# Designing a minibinder against a bacterial DUF5615 domain-containing protein

The target is a DUF5615 domain-containing protein from bacteria.

Target sequence: MRILTNENIPTAAVEALRSAGHDVVAVGAVARGSSDKMVLQLAVQENRLLLTFDKDFGELAFGDLHATAGVILLRISARSPSAVADMVVRAIARRDDWGGHFSVIDDTQTRMTALPKRG

Starting binder sequence: QSEKEELEERLARVQPNYEALARKIKENGSDEQDRQDLEVMKRFMRLIREEIREIEEEERRQQ

Here is the predicted structure of the unmutated complex.
């Protein structure tokens, strides 16, 4: 998968996703401190699935900005970087249809909602 | 603080990081991730500059 990780995604998770064979760009490396709007625009520009803890991306993705590569919102209780890494790698590997969806991953399930297409 | 000022601050922050990574690659060689990050930074700065130009164009239309 081509992935953009938002700034608060642990480095351990970025490294684990790369080790699993994903093409990962980290906001902290290329766009540190960017607003949510700019981060989503970057994800669209780069055709990358956005991985984030920040629920505010839901409003952006369904509203004015269309994240065609998809958005994953993590709502997991994991507290350590390694626990986040393990959860994320396993969760992403379970599916290959993340594109075009706003997906919420919590400790028990994944919920996926199709994003609007350009009108 | 205006949207344009926020974008200008963002660009000022990204530019030195881009230059530092470019210098690292030139001096030490690169891995594939460093080269990819550099290209992403370049495209991101272009995105920011385009947003600034659009705001400046709107300001000119309001004169």

All structures and binding outcomes here come from computation, not from experiment.

## Step 1: Binder positions 40 and 47

Q: In the binder's second helix, Val40 rests against the target's Val25, Val30 and Glu46, and Leu47 against its Gln41. What happens with Val40 to Thr and Leu47 to Ile?

A: Predicted binding is much weaker, and no reliable bound structure emerges. Threonine brings a hydroxyl to a largely hydrophobic patch, and isoleucine branches closer to the backbone than leucine. Either could disturb the fit, so the starting design remains the current lead.

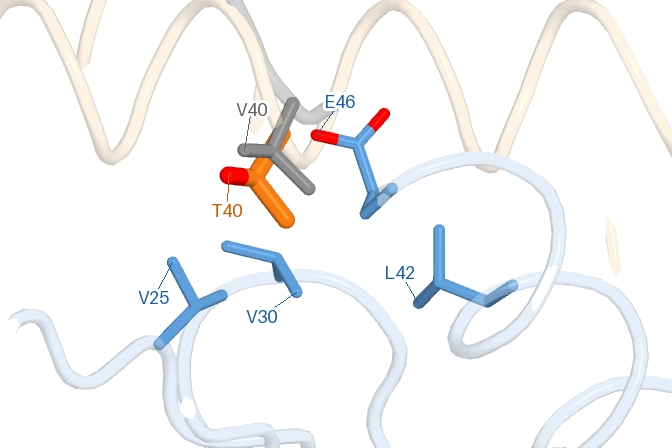
Val40 to Thr, overlaid on the earlier design's pose near target Val25, Val30, Leu42 and Glu46, with the old side chain in gray, the new one in orange and the target's residues in blue. The close-ups each come from a single predicted structure, whose polar contacts are dashed; the text follows the consensus of the predictions, so the two can differ.

## Step 2: Binder position 51

Q: Farther along the second helix, Glu51 hydrogen-bonds to the target's Gln41. What does Glu51 to Asn do?

A: Predicted affinity rises sharply, and this design becomes the current lead. Asn51 keeps the bond to Gln41, while the binder's Arg10 gains one to the backbone of target Arg32. A shorter, uncharged partner may suit Gln41 better, though the contacts do not fully explain so large a gain.

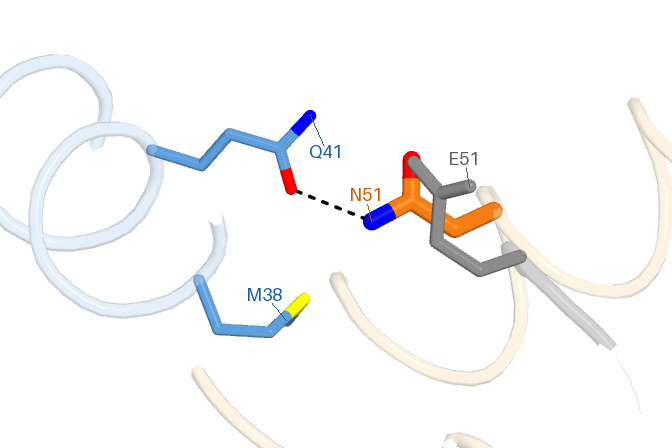
Glu51 to Asn beside target Met38 and Gln41.

## Step 3: Binder positions 3 and 40

Q: Glu3, in the first helix, forms a salt bridge with target Lys37, and Val40 sits on the target's Val25, Val30 and Glu46. How do Glu3 to Phe and Val40 to Phe fare?

A: The pair is predicted to weaken binding greatly and is dropped. The complex cannot be modelled with confidence. Phenylalanine cannot form a salt bridge at position 3, and its ring may be too bulky for the space Val40 fills.

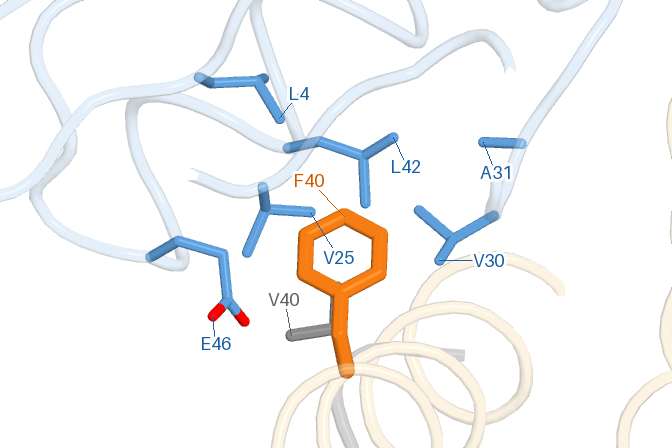
Val40 to Phe among target Val25, Val30, Ala31, Leu42 and Glu46.

## Step 4: Binder positions 26 and 44

Q: Lys26, in the first helix, has no lasting contact with the target. Phe44, in the second, lies against target Ala31, Met38 and Leu42. What follows from Lys26 to Arg and Phe44 to Tyr?

A: Predicted binding is stronger, and both substitutions enter the current lead. Tyr44 retains the ring's packing and adds a hydrogen bond to target Ser34, while Arg26 stays clear of the target. The binder's Leu47 trades target Gln45 for Leu42, and its Arg10 stops packing against target Gly33. The new hydroxyl is a plausible source of the gain, but it is not tested alone.

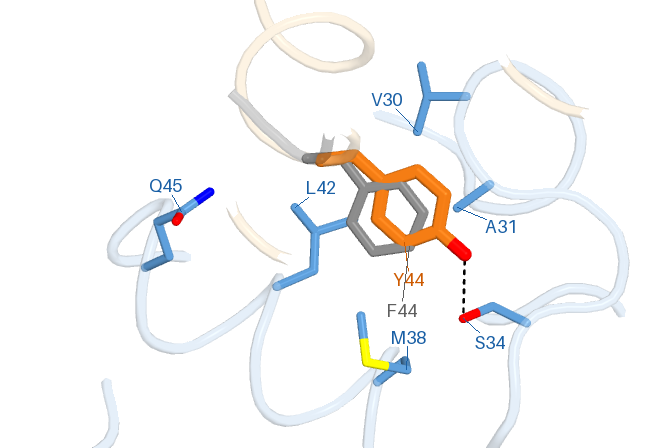
Phe44 to Tyr with target Ala31, Ser34, Met38 and Leu42.

## Step 5: Binder positions 3 and 41

Q: Glu3 pairs with target Lys37, and Met41, in the second helix, leans on target Val30. What comes of Glu3 to Asp and Met41 to Gly?

A: Predicted affinity falls steeply, with no dependable binding arrangement, so neither is kept. Aspartate preserves the charge but has less reach. Glycine leaves no side chain to cover Val30 and may also loosen the helix.

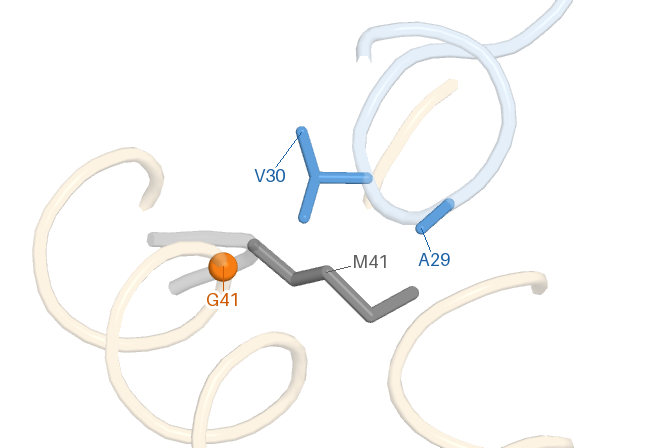
Met41 to Gly next to target Ala29 and Val30.

## Step 6: Binder positions 10 and 44

Q: Arg10, in the first helix, bonds to the backbone of target Gly33 and touches Ser34. Tyr44 bonds to that serine and packs against target Ala31, Met38 and Leu42. How does the binder respond to Arg10 to Val and Tyr44 to Trp?

A: These substitutions are expected to hurt badly, and the current lead stands. Val10 touches only target Met38. Trp44 keeps Met38 and Leu42 and reaches Gln41 and Gln45, but gives up Ala31 and Ser34. Binder Leu47 regains target Gln45, while polar links from binder Glu3, Gln36 and Arg43 disappear. Such scattered losses suggest that the binder shifts, perhaps to accommodate the larger ring.

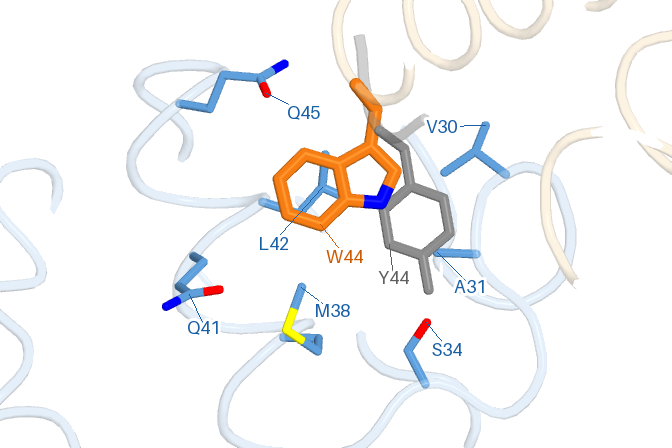
Tyr44 to Trp amid target Ala31, Ser34, Met38, Gln41, Leu42 and Gln45.

## Step 7: Binder positions 37 and 41

Q: Asp37 and Met41, a turn apart in the second helix, both touch target Val30. What is the effect of Asp37 to Leu and Met41 to Gly?

A: Predicted binding is far weaker, the binder's placement becomes uncertain, and the pair is set aside. Leucine might seem a natural neighbor for valine, but any benefit may be outweighed by losing methionine's packing and putting glycine in the helix.

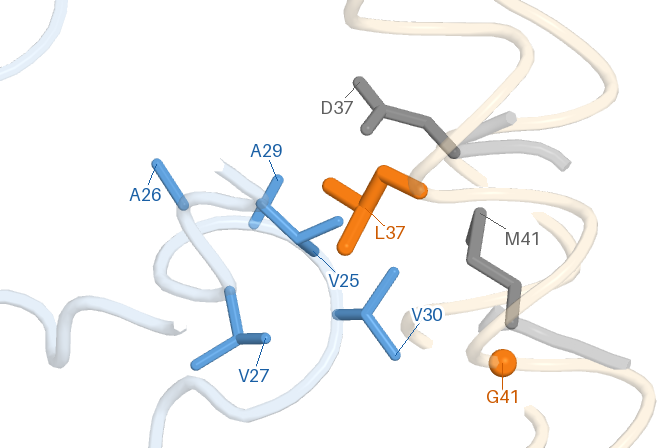
Asp37 to Leu and Met41 to Gly near target Val25, Ala29 and Val30.

## Step 8: Binder positions 37 and 41

Q: Starting again from the current lead, with both residues against target Val30, what about Asp37 to Phe and Met41 to Ala?

A: Predicted affinity decreases sharply, again without a trustworthy complex, and the current lead is unchanged. Alanine favors helices, so glycine's flexibility cannot explain this case. Lost methionine packing could account for both steps, as could a poor fit of larger hydrophobic groups at position 37.

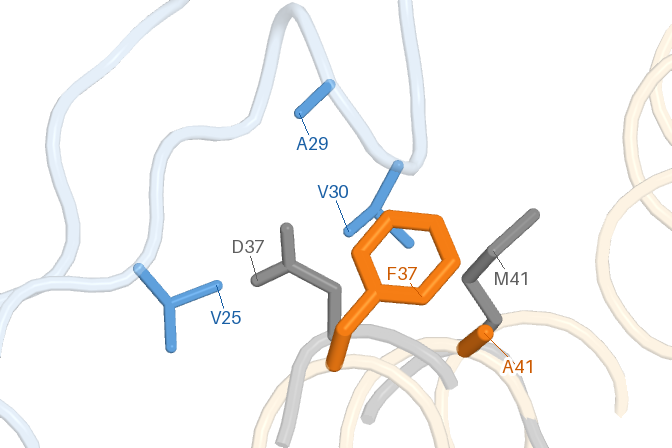
Asp37 to Phe and Met41 to Ala near target Val25, Ala29 and Val30.

## Step 9: Binder positions 40 and 41

Q: Val40 contacts target Val25, Val30 and Glu46, and Met41 shares Val30 with it. Where do Val40 to Lys and Met41 to Tyr take the design?

A: They are predicted to weaken binding severely and are discarded. No convincing bound model results. Lysine could in principle pair with Glu46, but it puts a long, charged side chain beside two valines. Tyrosine's rigid ring may also fit less readily than flexible methionine.

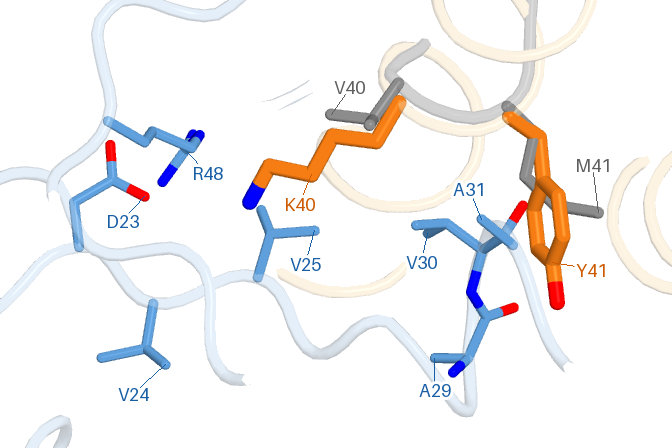
Val40 to Lys and Met41 to Tyr, overlaid on the earlier design's pose near target Val25, Ala29, Val30 and Ala31.

## Step 10: Binder position 50

Q: Glu50, in the second helix, makes no persistent contact with the target. Does Glu50 to His matter?

A: Predicted binding is about the same, and the current lead keeps Glu50. Histidine does not engage the target either, which suggests that this position contributes little to the interface.

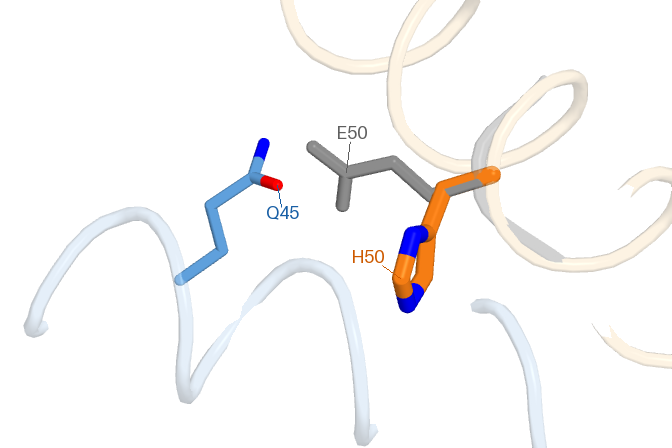
Glu50 to His near target Gln45.

## Step 11: Binder positions 3 and 44

Q: Glu3 bridges to target Lys37, while Tyr44 covers target Ala31, Met38 and Leu42 and bonds to Ser34. What do Glu3 to Lys and Tyr44 to Glu bring?

A: Predicted affinity falls a long way, leaving no well-defined complex, and neither substitution stays. Lys3 would face another positive charge, and Glu44 would put a carboxylate on a hydrophobic surface. Either could be costly.

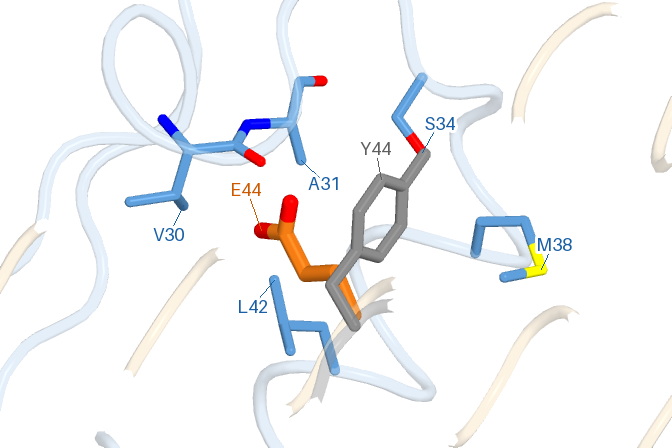
Tyr44 to Glu, overlaid on the earlier design's pose by target Ala31, Ser34, Met38 and Leu42.

## Step 12: Binder positions 3 and 47

Q: Glu3 holds its salt bridge to target Lys37, and Leu47 now nestles against target Met38, Gln41 and Leu42. How do Glu3 to Ala and Leu47 to Phe compare?

A: Predicted binding is much weaker, so the current lead holds. Ala3 loses touch with the target, and Phe47 meets Gln41 and Gln45 but neither Met38 nor Leu42. Binder Asn51 and Gln36 lose their bonds to target Gln41 and Arg48, and binder Arg43 stops packing on target Glu46. The ring may displace its neighbors, adding to any cost of the missing salt bridge.

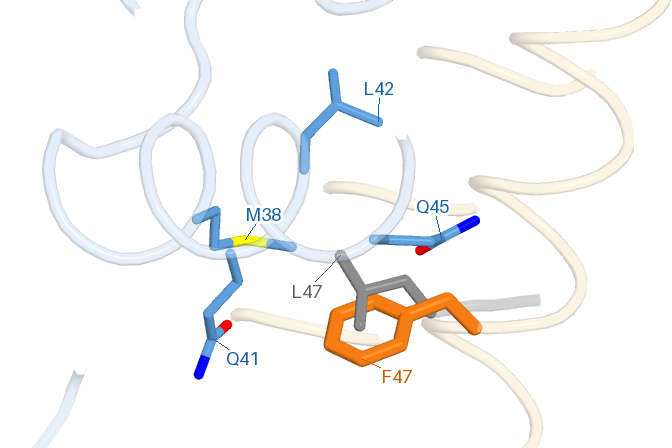
Leu47 to Phe beside target Met38, Gln41, Leu42 and Gln45.

## Step 13: Binder positions 7 and 51

Q: Leu7, in the first helix, touches target Met38, and Asn51 bonds to target Gln41. What results from Leu7 to Gly and Asn51 to Ala?

A: The combination is expected to hurt greatly and is not retained. Neither new residue maintains contact with the target, and the binder's Arg10 also lets go of target Gly33 and Ser34. Removing a hydrophobic contact and a hydrogen bond together probably loosens the hold of both helices.

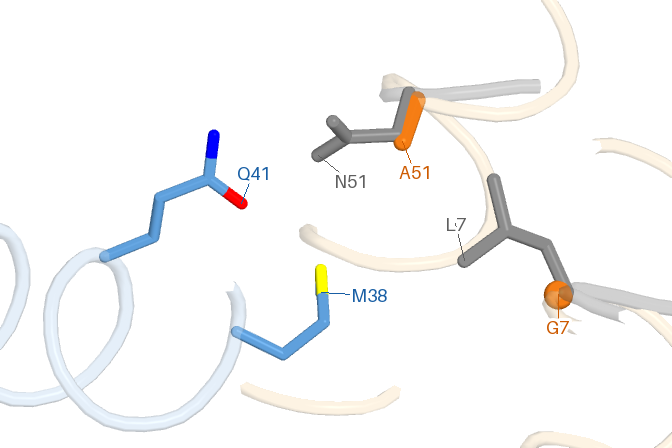
Asn51 to Ala and Leu7 to Gly around target Met38 and Gln41.

## Step 14: Binder positions 43 and 51

Q: Arg43, in the second helix, packs against target Glu46, forms a salt bridge with it and makes a backbone hydrogen bond to target Gln45. Asn51 bonds to target Gln41. What happens with Arg43 to Tyr and Asn51 to Tyr?

A: Predicted affinity decreases markedly, and with no credible bound structure, the pair is left behind. Tyr43 cannot supply a positive charge for Glu46, and Tyr51 may be too large to take over asparagine's bond.

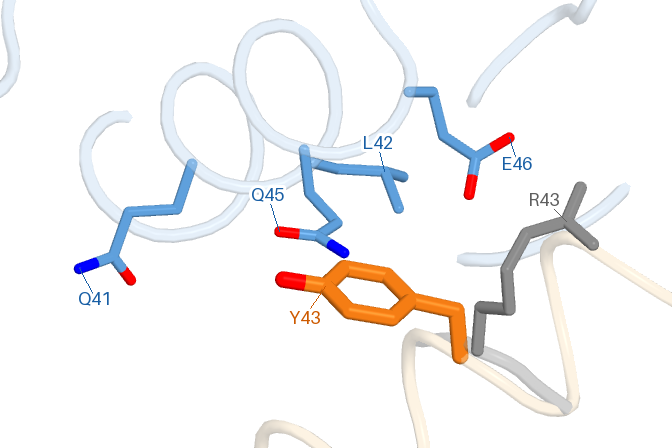
Arg43 to Tyr near target Gln41, Leu42, Gln45 and Glu46.

## Step 15: Binder positions 47 and 50

Q: Leu47 lies against target Met38, Gln41 and Leu42, whereas Glu50 has no regular partner on the target. What is the outcome of Leu47 to Lys and Glu50 to Leu?

A: The pair is predicted to weaken binding substantially, yields no reliable complex and is dropped. Since position 50 tolerates histidine, a charge at the partly hydrophobic site of position 47 is the likelier cause, though this step cannot separate the two.

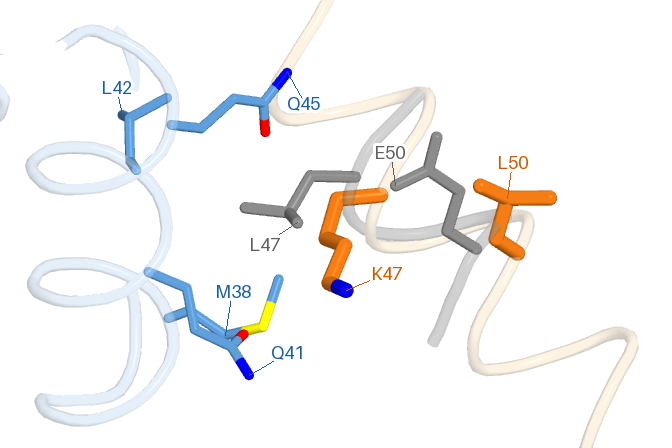
Leu47 to Lys and Glu50 to Leu near target Met38, Gln41, Leu42 and Gln45.

## Step 16: Binder positions 10 and 13

Q: Arg10 bonds to the backbone of target Gly33 and rests on Ser34. Arg13, a turn along the first helix, makes no sustained target contact. How do Arg10 to Met and Arg13 to Lys fare?

A: Predicted affinity increases, and both join the current lead. Met10 gives up the backbone bond but packs against target Ser34 and Met38, while Lys13 stays free of the target. Binder Asn51 now touches Met38 too, binder Leu47 gains target Gln45, and binder Gln36 loses its bond to target Arg48. Methionine may help by spanning Ser34 and Met38, which valine does not do in step 6, although neither is tested alone.

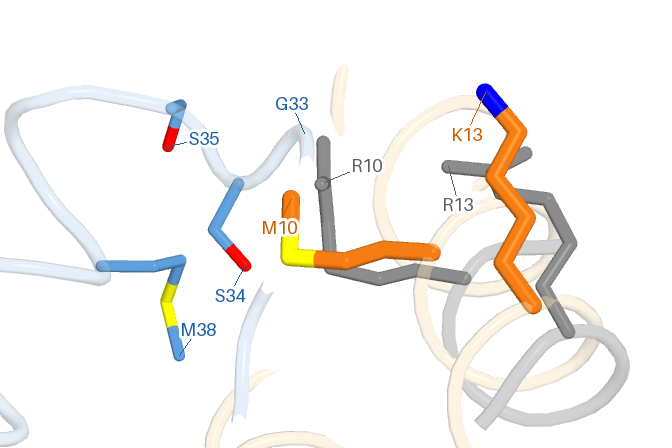
Arg10 to Met and Arg13 to Lys with target Gly33, Ser34, Ser35 and Met38.

## Step 17: Binder positions 3 and 47

Q: In the current lead, Glu3 pairs with target Lys37, and Leu47 touches target Met38, Gln41 and Gln45. What do Glu3 to Ser and Leu47 to Ser do?

A: Predicted binding is weaker, and neither is adopted. Ser47 hydrogen-bonds to Gln45, but Ser3 finds no partner, and the binder's Asn51 loses both Met38 and Gln41. The new bond apparently cannot repay the lost packing and polar links.

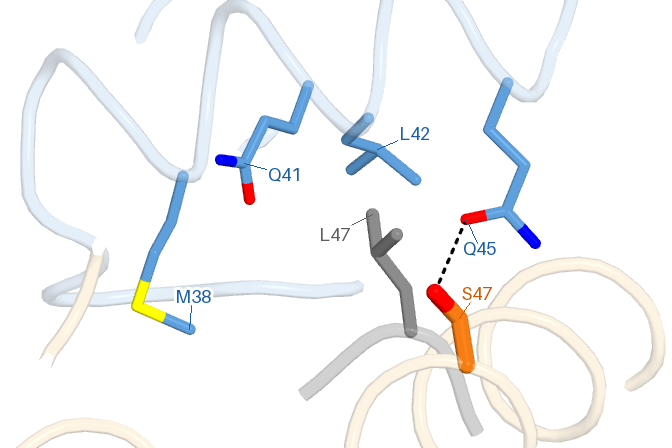
Leu47 to Ser beside target Met38, Gln41, Leu42 and Gln45.

## Step 18: Binder positions 17 and 50

Q: Neither Asn17, in the first helix, nor Glu50, in the second, stays in contact with the target. What comes of Asn17 to Ser and Glu50 to Lys?

A: Predicted affinity is essentially unchanged, and the current lead stays. Neither new residue engages the target, which probably explains why even a charge reversal matters so little.

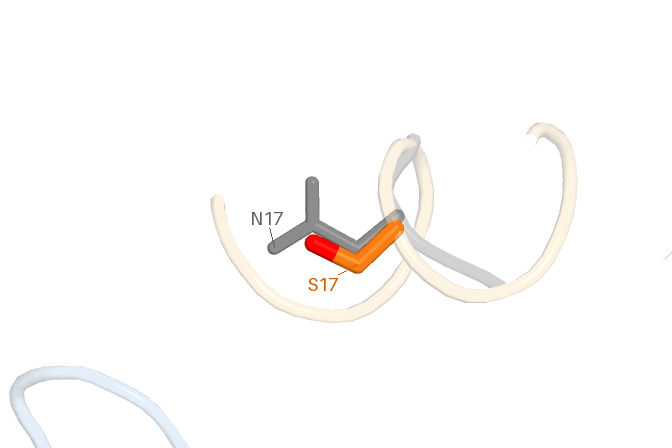
Asn17 to Ser, with no target residue close enough to be drawn.

## The final design

The best design overall comes from step 16. It carries Arg10 to Met, Arg13 to Lys, Lys26 to Arg, Phe44 to Tyr and Glu51 to Asn. Its interface is modelled with confidence, and its predicted binding is far stronger than that of the starting design.

Final binder sequence: QSEKEELEEMLAKVQPNYEALARKIRENGSDEQDRQDLEVMKRYMRLIRENIREIEEEERRQQ

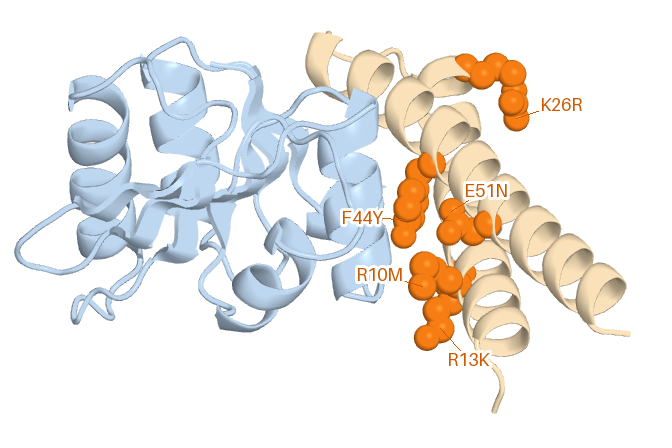
The whole final complex, with the target in pale blue, the binder in pale orange and the side chains that differ from the start as orange spheres.

## What this target wants from a binder

The predictions favor closely fitted hydrophobic packing, mostly from the binder's second helix. Compact Val40 covers target Val25 and Val30, with binder Met41 and Asp37 also against Val30. Tyr44 offers a ring to target Ala31, Met38 and Leu42 and a hydroxyl to Ser34. Aliphatic binder residues Leu7, Met10 and Leu47 gather around target Met38.

Around this core, the favored design has matched polar partners: a short, neutral amide at binder position 51 for target Gln41, an acid at 3 for target Lys37, and arginine at 43 for target Glu46. Binder Gln33 bonds to target Arg18 and the Val24 backbone, and binder Gln36 to target Asp23, though neither is varied. Binder positions 17 and 50 appear tolerant.

The predictions disfavor designs with charges at binder positions 40, 44 or 47, larger rings at 37, 40, 41, 44, 47 or 51, or shortened side chains at 7, 41 or 47. Those substitutions all come in pairs, so the cost of each alone remains an inference.